A phenylalanine, set in a strand between a leucine and an isoleucine, marks a hydrophobic patch on tRNA lysidine(34) synthetase TilS from Gammaproteobacteria. The binder modelled against this target is an antibody Fv. Every structure here, and every effect on binding, comes from computation rather than measurement.

Target sequence: LGELPASLAQAELRQPAADEQVIVRFQAHGYHHVVGRAGGREMKKLWQELGVPPWQRERIPLIYYNQTLIAAPGLFITRAGAAGETQ

Starting design: VH: EVKLEESGGGLVQAGGSMKLSCVASGFKLKKKAMNWVRQSPEKGLEWVAEIRKKKRNYATHYAESVKGRFSISRDDSRSTVYLQMNNLRAEDTGIYYCTRQRFLLLGQEYYWGQGTSVTVSS VL: DIVLTQSPASLAVSPGQRATISCRPSESRSEEEMALWNWFQQKPGQPPKLLIYAIAILQSGVPARFTGSGSGTDFSLNIHPMEEDDIAMYFCQQLQKGPQTFGGGTKLEIK

Co-folded model of the target and the binder:
Amino acid sequence: LGELPASLAQAELRQPAADEQVIVRFQAHGYHHVVGRAGGREMKKLWQELGVPPWQRERIPLIYYNQTLIAAPGLFITRAGAAGETQ
Amino acid sequence: EVKLEESGGGLVQAGGSMKLSCVASGFKLKKKAMNWVRQSPEKGLEWVAEIRKKKRNYATHYAESVKGRFSISRDDSRSTVYLQMNNLRAEDTGIYYCTRQRFLLLGQEYYWGQGTSVTVSS
Amino acid sequence: DIVLTQSPASLAVSPGQRATISCRPSESRSEEEMALWNWFQQKPGQPPKLLIYAIAILQSGVPARFTGSGSGTDFSLNIHPMEEDDIAMYFCQQLQKGPQTFGGGTKLEIK
Repeated sequence: LGELPASLAQAELRQPAADEQVIVRFQAHGYHHVVGRAGGREMKKLWQELGVPPWQRERIPLIYYNQTLIAAPGLFITRAGAAGETQ
Repeated sequence: EVKLEESGGGLVQAGGSMKLSCVASGFKLKKKAMNWVRQSPEKGLEWVAEIRKKKRNYATHYAESVKGRFSISRDDSRSTVYLQMNNLRAEDTGIYYCTRQRFLLLGQEYYWGQGTSVTVSS
Repeated sequence: DIVLTQSPASLAVSPGQRATISCRPSESRSEEEMALWNWFQQKPGQPPKLLIYAIAILQSGVPARFTGSGSGTDFSLNIHPMEEDDIAMYFCQQLQKGPQTFGGGTKLEIK
């Protein structure tokens, strides 16, 4: 696992909305904006930046609210999954 | 240090009413959703009710077993959450915990009070 | 509401051996979209303490002898090696759908 920036040490996942189901998956696709990194990136590049080799990626639990990727605990939180000051 | 202190429990006859209080310290209550969870030897842990913060319109949610009988409320100025329990039944007997839950990137925070005991006699 | 059927209700395990506690939801999900599962430990006179969240992730400060897993519709907590400090009640919890619900509990004792 990569080392987390200090700004992420206290990052909180937003509470799901009433119409959101909390789902654990072991695959993620597409382009995401993660907290603490400039710009978005595809999942393959994100895994590479985090130092997660390909054979480990399928064993990392990923939290989704419905179809929205929220976080990989201990690794990253997406902007869509971050709690704002109103959470 | 986060503290949750429940009070107001005791013995009550079936059909009666009781109001529980949970005084929160160590954080700003107004920014947090709060929950009641109860526990009995026969049924274990049961979530009872949730109240969201003001920016979520103080939305409330209840377990089906208590809907229509229990009412959760909050007074953010007193850092206190309440549970009004009406038409109590023997199956409502248990220890009532006030809880605050947060999902953090590095883990889950799950704070519990020490609980207040409610006994509903028939 | 999702009902969690936890088994066994009581389990006695010799020190150093393996304890396994199972939890099954009343509504199935696929292995591709699993429920968010937590496990709690509760010692006498204390409120519950979170051990494992998101199926398999250990809460900070929880010993590595605790492991969690999920297989389709079955979720389990494994303790190996069993120690006297592990005598407690254990509860599963789902946070996937509807109101949060808990399993009925498993009393774990030393044999």

Binder residues carry H: for the heavy chain or L: for the light, numbered sequentially along each chain, while target residues have no prefix. At the start, CDR-H3 reaches the patch around F76 and makes backbone hydrogen bonds with A11, L13 and G74. CDR-L1 and CDR-L3 run along the target strand from V22 to R25.

What does L:Q96H do in CDR-L3, where the glutamine shares a backbone hydrogen bond with V22? Predicted affinity rises over the start, making this the best design so far. Histidine keeps that bond, adds another to the backbone of V22 and rests against Q21. Its ring probably helps by offering both a flat packing surface and a hydrogen-bonding nitrogen.

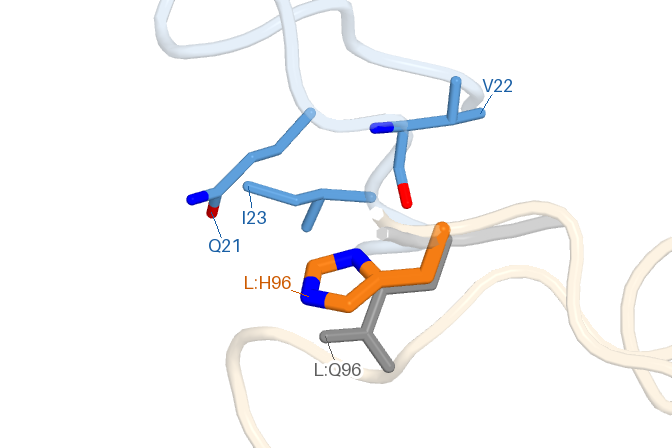
L:Q96H beside Q21, V22 and I23, with the old side chain gray, the new one orange and the target blue. Throughout, dashed lines are the polar contacts of just the one model drawn; some don't hold up in repeat predictions, and the text doesn't count them.

How does the design fare with L:E33Y, L:L36V and L:H96N, replacing a glutamate against I23 and R25, a leucine against V22 and V24, and the histidine at Q21 and V22? It scores far below the best design so far. No reliable pose emerges, so contacts cannot tell us which change is responsible.

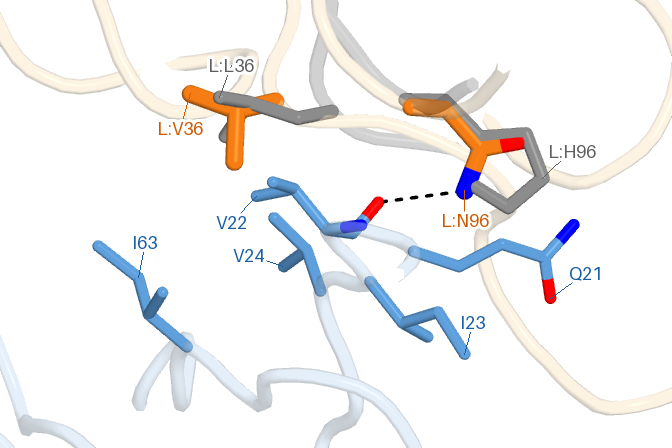
L:H96N and L:L36V with target Q21 through V24 and I63.

Suppose L:L36V, at V22 and V24, is paired with H:R102Y, which replaces a CDR-H3 arginine salt-bridged to E12? The predicted loss is large, and the binder's placement is again uncertain. The shorter valine is a suspect common to both trials, but it is never tested alone.

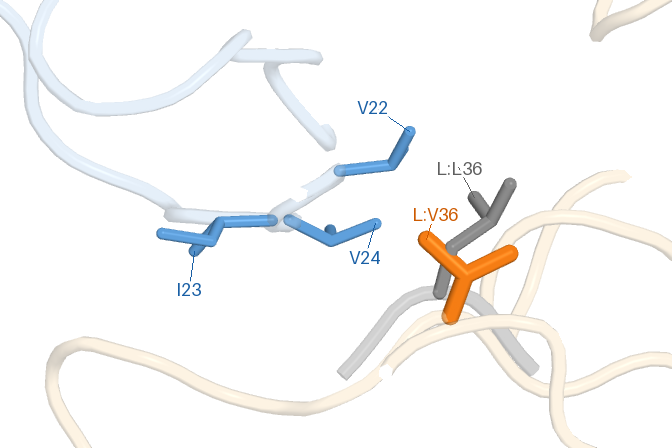
L:L36V beside target V22, I23 and V24.

What follows from H:R56I, L:Y53R and L:K97R, where the old residues respectively graze Q87, graze P73 and lean on Q21? The modelled interface deteriorates sharply, and the pose shifts. H:I56 has no lasting contact, L:R53 skims A9 and Q10, and L:R97 only brushes Q21. Heavy-chain contacts appear at Q15, P16 and G84, but apparently cannot make up for losing the H:R102 salt bridge to E12 and the H:L105 backbone bond to G74.

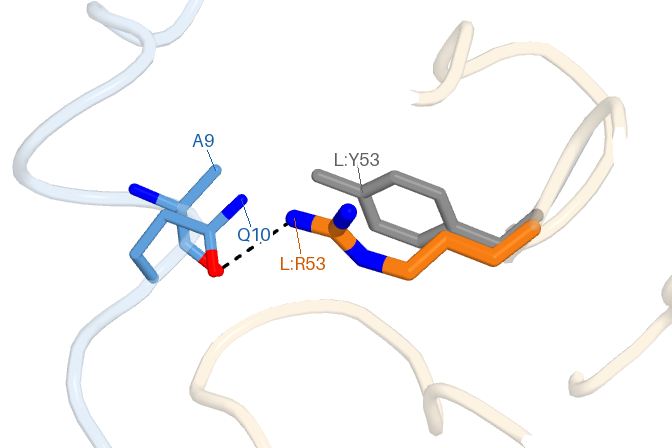
L:Y53R near target A9 and Q10, with the old binder laid onto the new pose.

H:K53 in CDR-H2 now has no stable target partner, while L:E33 lies against I23 and R25, so what comes of H:K53H with L:E33Y? This is a much poorer predicted binder, with no dependable pose to inspect. Both trials containing L:E33Y end this way, which suggests, without proving, that a bulky aromatic suits this spot poorly.

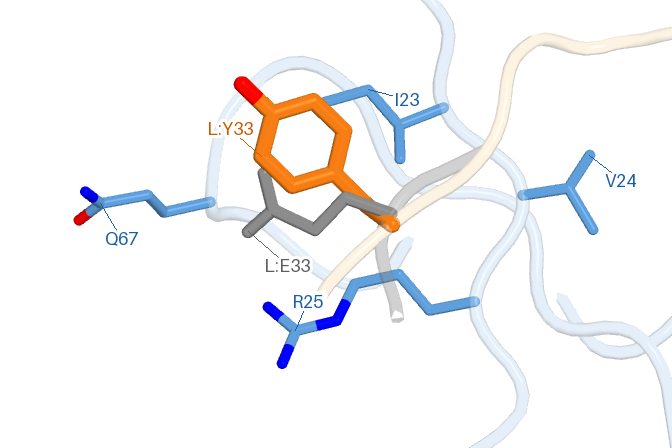
L:E33Y with target I23, V24, R25 and Q67.

What if H:L106E replaces the CDR-H3 leucine touching L4 and A9, alongside L:E33T at I23 and R25 and L:H96Y at Q21 and V22? Predicted affinity falls steeply. Glutamate keeps the leucine's neighbours but brings a charge to nonpolar residues, and threonine no longer reaches R25. Tyrosine gains I23 and a hydrogen bond to Q21 but lacks histidine's extra bond to V22, while H:L105 loses its packing against A11. Any of these could contribute.

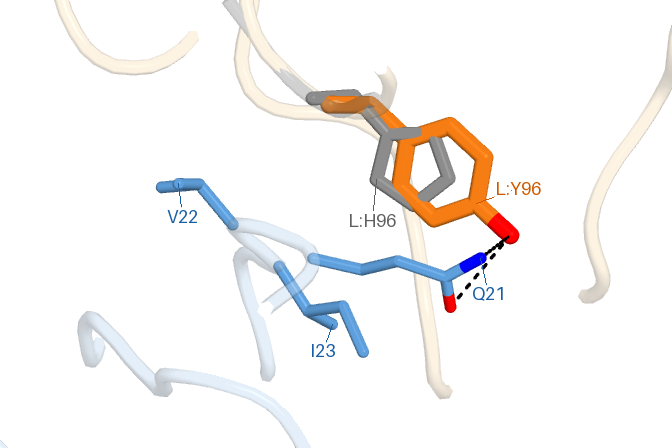
L:H96Y beside target Q21, V22 and I23.

H:L104 rests on E12, H:L105 nestles among L4, L8, A11, P73, F76 and I77, and L:A35 brushes V22 and V24. What happens with H:L104I, H:L105F and L:A35R? The trial brings a large predicted loss. Isoleucine moves from E12 to A11, and arginine remains at the margin. Phenylalanine keeps the backbone bonds but trades packing at A11 and P73 for A9, G74 and L75, so the ring may fit this pocket less well than leucine.

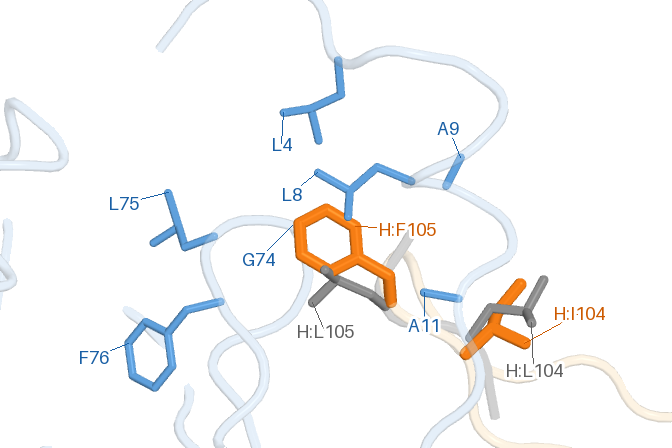
H:L105F and H:L104I among target L4, L8, A9, A11 and G74 through F76.

And if H:L104I and H:L105F come instead with H:E50R, replacing a CDR-H2 glutamate that hydrogen-bonds to Q15? The variant scores below the best design so far. The bond to Q15 disappears, isoleucine only skims A9 through L13, phenylalanine sits much as in the previous trial, and H:L106 leaves L4. These contacts do not explain why the loss is milder this time.

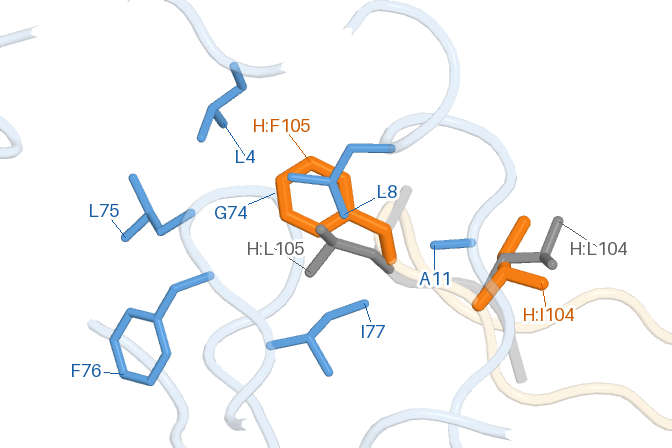
H:L105F and H:L104I with target L4, L8, A11 and G74 through I77.

What is the effect of L:M34L alone, at a CDR-L1 methionine that touches F26 and bonds backbone to backbone with V24? Predicted affinity is about unchanged, and methionine stays. Leucine gives up F26 but keeps the bond to V24, suggesting that this side-chain contact contributes little.

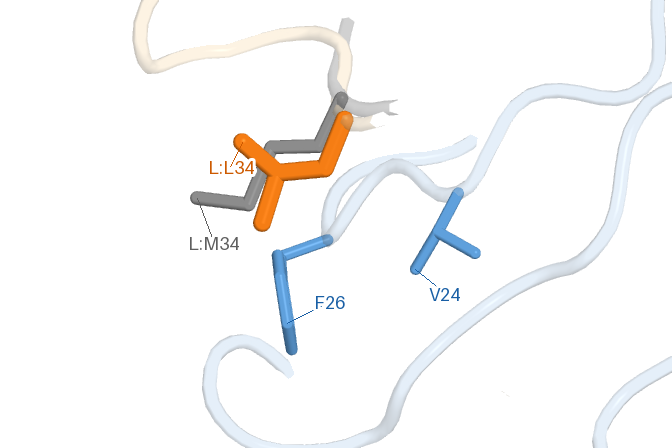
L:M34L beside target V24 and F26.

How do H:R102H, H:L106F and L:E33D work out, given that the arginine pairs with E12, the leucine meets L4 and A9, and the glutamate meets I23 and R25? The modelled interface deteriorates greatly. Histidine touches E12 without a salt bridge, phenylalanine exchanges L4 for G74, and H:L105 stops packing against A11. Aspartate does form a salt bridge with R25, and H:R52 bonds to the backbone of P16, but the losses around CDR-H3 may weigh more.

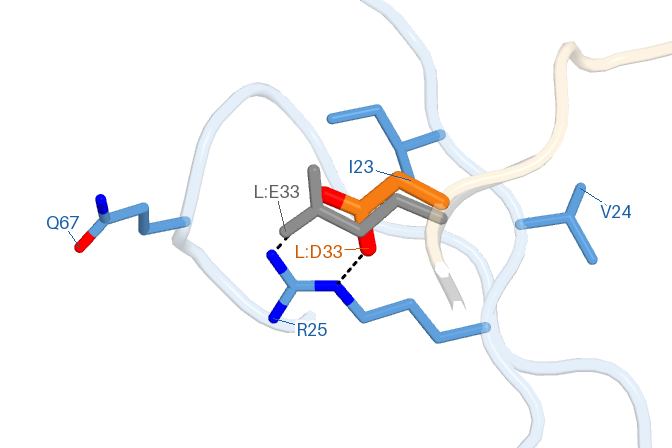
L:E33D with target I23, V24, R25 and Q67.

What about L:L36M and L:H96I, changing the leucine on V22 and V24 and the histidine on Q21 and V22? Together they make a far poorer predicted binder. Methionine keeps both valines and extends to I63, but isoleucine retains only the backbone bond to V22, and H:L105 again loses packing at A11. A plausible cost is that isoleucine's side chain cannot hydrogen-bond as histidine's can.

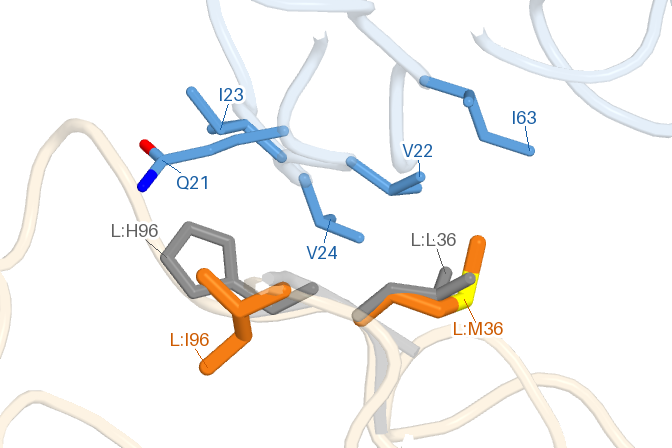
L:L36M and L:H96I with target Q21 through V24 and I63.

Where do H:L104A, L:A54S and L:L95V lead, when the first residue lies on E12 and the others lightly touch P61 and V22, respectively? Predicted affinity falls a long way, and the complex cannot be placed with confidence. Trimming the leucines might remove support from their loops, but no contacts are available to check that idea.

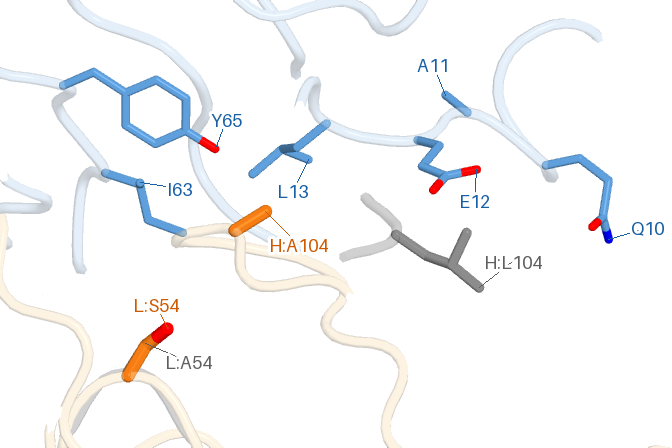
H:L104A and L:A54S, laid onto the earlier design's pose, with target Q10 through L13, I63 and Y65.

What would you expect from H:Q101A in CDR-H3 and L:G98A in CDR-L3, where neither old residue keeps a contact with the target? The modelled interface improves, and both changes join L:H96 in the best design so far. Neither alanine engages the target, but H:F103 now meets P73 and L:R29 settles against I23. The effect is probably indirect, perhaps through loop shape, and cannot be assigned to either change.

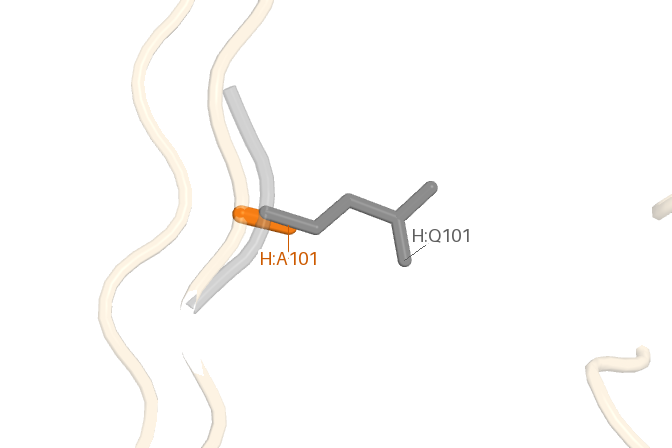
H:Q101A, with no target residue close enough to be drawn.

How does H:R56F fare by itself, replacing the CDR-H2 arginine that grazes Q87? It scores about level with the best design so far and is not kept. Phenylalanine finds no lasting partner, and H:L105 loses contact with L8 at no evident cost. Heavy position 56 appears peripheral.

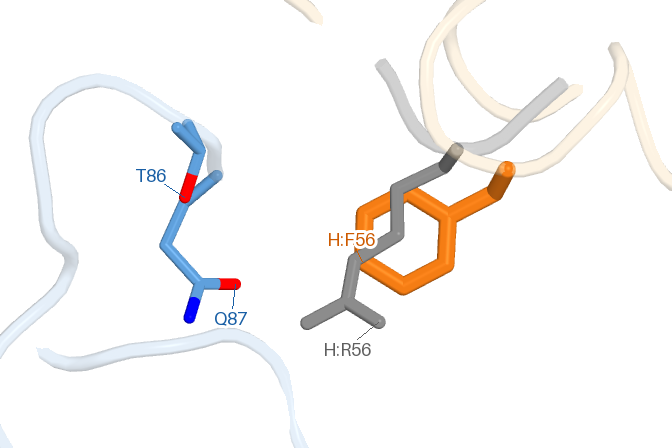
H:R56F near target T86 and Q87.

What if H:R56F is combined with H:L106T, at the leucine on L4 and A9, and L:A56I, at a CDR-L2 alanine with no regular target contact? The result is a predicted gain, and all three changes are carried forward. Threonine keeps only A9, while isoleucine reaches F26 and P61. Hydrogen bonds also form from H:R52 to the backbone of P16 and between the backbones of L:L36 and V22. The isoleucine's new hydrophobic packing is a likely contributor, although this trial does not isolate it.

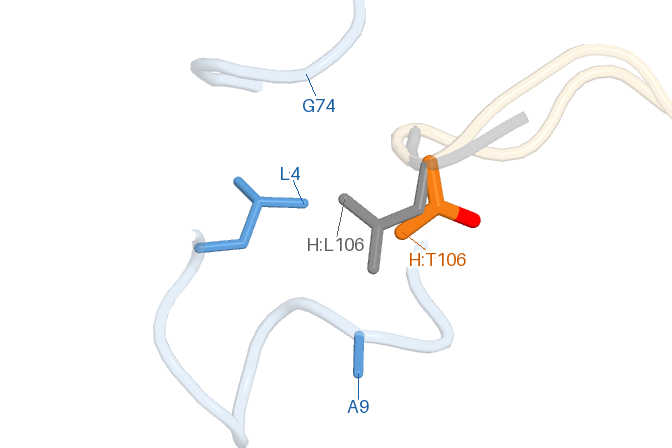
H:L106T with target L4, A9 and G74.

What do H:L104F, L:H96K and L:K97N do in place of the leucine on E12, the histidine on Q21 and V22, and the lysine on Q21? The variant scores far below the best design so far. Many contacts appear: phenylalanine adds Q10, asparagine leaves Q21 for P16 and the backbones of A17 and E20, and H:K32 forms a salt bridge with E12. However, L:K96 keeps only its backbone bond, H:F103 loses I63 and P73, and H:L105 loses packing at A11. The contacts surrendered seem to matter more than those gained.

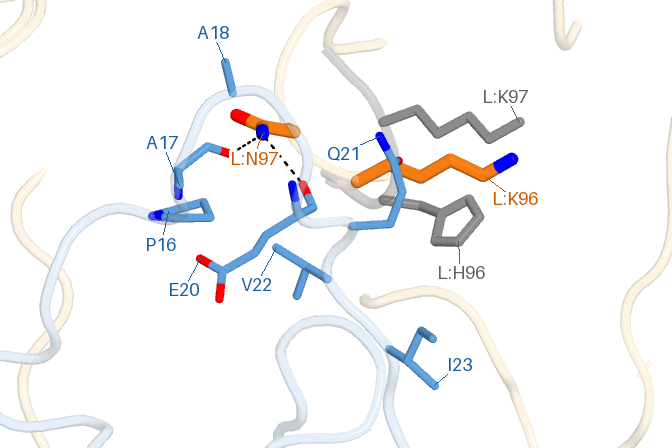
L:K97N and L:H96K with target P16 through A18 and E20 through I23.

How does the design respond to H:A33G, at a CDR-H1 alanine brushing Q15, plus L:L36F, at the leucine against V22 and V24? Predicted affinity holds roughly steady, and neither change is adopted. Phenylalanine preserves the leucine's contacts and adds I63, while glycine has no firm contact and H:R52 loses its bond to P16. There seems to be room for a ring here, though opposing effects could be cancelling.

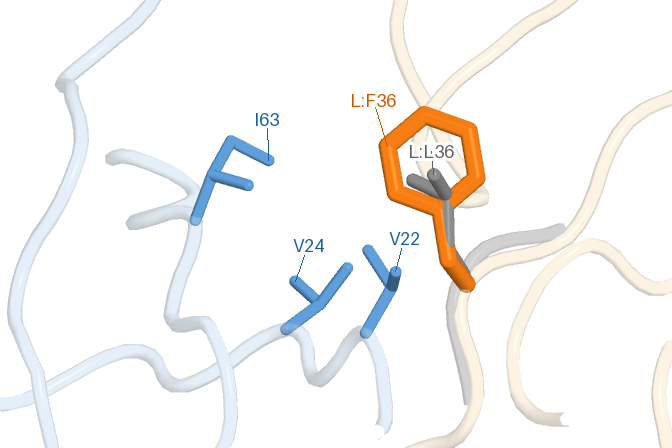
L:L36F beside target V22, V24 and I63.

H:F103 lies against L13, I63 and P73, H:L105 fills the pocket by F76, and L:I57 touches P61 and P73. What comes of H:F103Y, H:L105M and L:I57H? A large predicted loss follows. All three positions lose P73, tyrosine also loses I63, and methionine swaps packing at A11 for L75. The L:L36 backbone bond to V22 goes too, although H:K32 gains a salt bridge with E12. The more polar tyrosine and histidine and the more flexible methionine probably match this nonpolar surface less well.

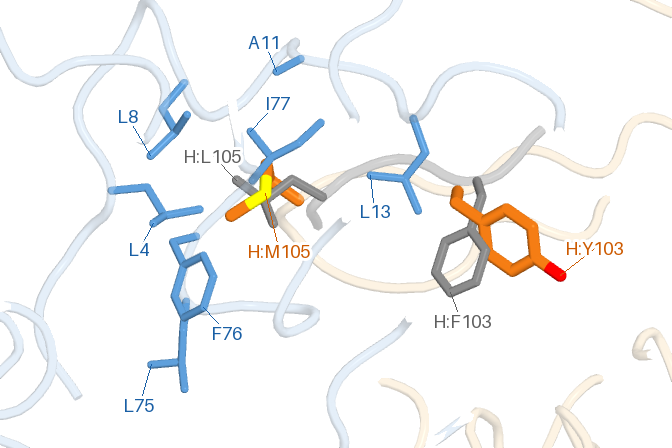
H:L105M and H:F103Y with target L4, L8, A11, L13 and L75 through I77.

The best design overall carries L:Q96H, H:Q101A, L:G98A, H:R56F, H:L106T and L:A56I. It is a far better predicted binder than the start, and its interface is modelled with confidence.

Final design: VH: EVKLEESGGGLVQAGGSMKLSCVASGFKLKKKAMNWVRQSPEKGLEWVAEIRKKKFNYATHYAESVKGRFSISRDDSRSTVYLQMNNLRAEDTGIYYCTRARFLLTGQEYYWGQGTSVTVSS VL: DIVLTQSPASLAVSPGQRATISCRPSESRSEEEMALWNWFQQKPGQPPKLLIYAIIILQSGVPARFTGSGSGTDFSLNIHPMEEDDIAMYFCQQLHKAPQTFGGGTKLEIK

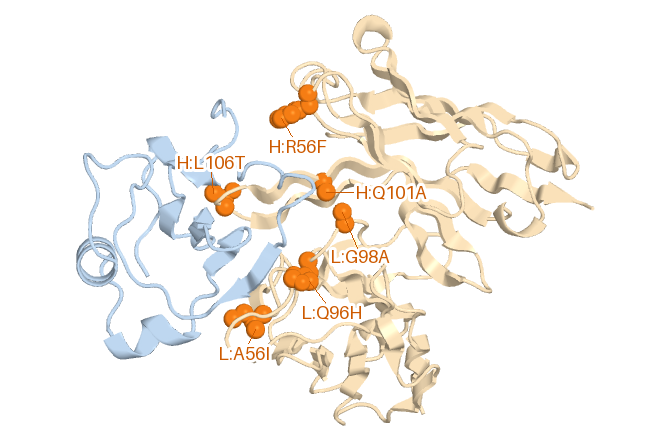
The whole final complex, with the target pale blue, the binder pale orange and the side chains that differ from the start as orange spheres.

Against this target, the predictions favor closely fitted hydrophobic side chains on loops held by backbone hydrogen bonds. In CDR-H3, that means leucine at H:105 in the pocket by F76, phenylalanine at H:103 against L13, I63 and P73, and leucine at H:104 on E12. In CDR-L2, isoleucines at L:55, L:56 and L:57 cover V24, F26, P61 and P73. Alanines at H:101 and L:98 are favored as a pair, despite making no direct contact.

Along the target strand, L:M34, L:L36 and L:H96 bond to the backbones of V22 and V24. Histidine at L:96, which both packs and hydrogen-bonds, is the only change shown to give a predicted gain alone. Leucine is tolerated at L:34, and phenylalanine apparently at L:36. Around this core, the favored design keeps matched polar partners: arginine at H:102 for E12, glutamate at H:50 for Q15, and glutamate at L:33 for R25.

The predictions disfavor combinations that break the H:R102 salt bridge, uncover P73, replace H:L104, H:L105 or L:H96, or put tyrosine at L:33 or valine at L:36. Those changes always come with others, so each warning is tentative, but extra contacts elsewhere repeatedly fail to restore predicted affinity once the central ones are disturbed.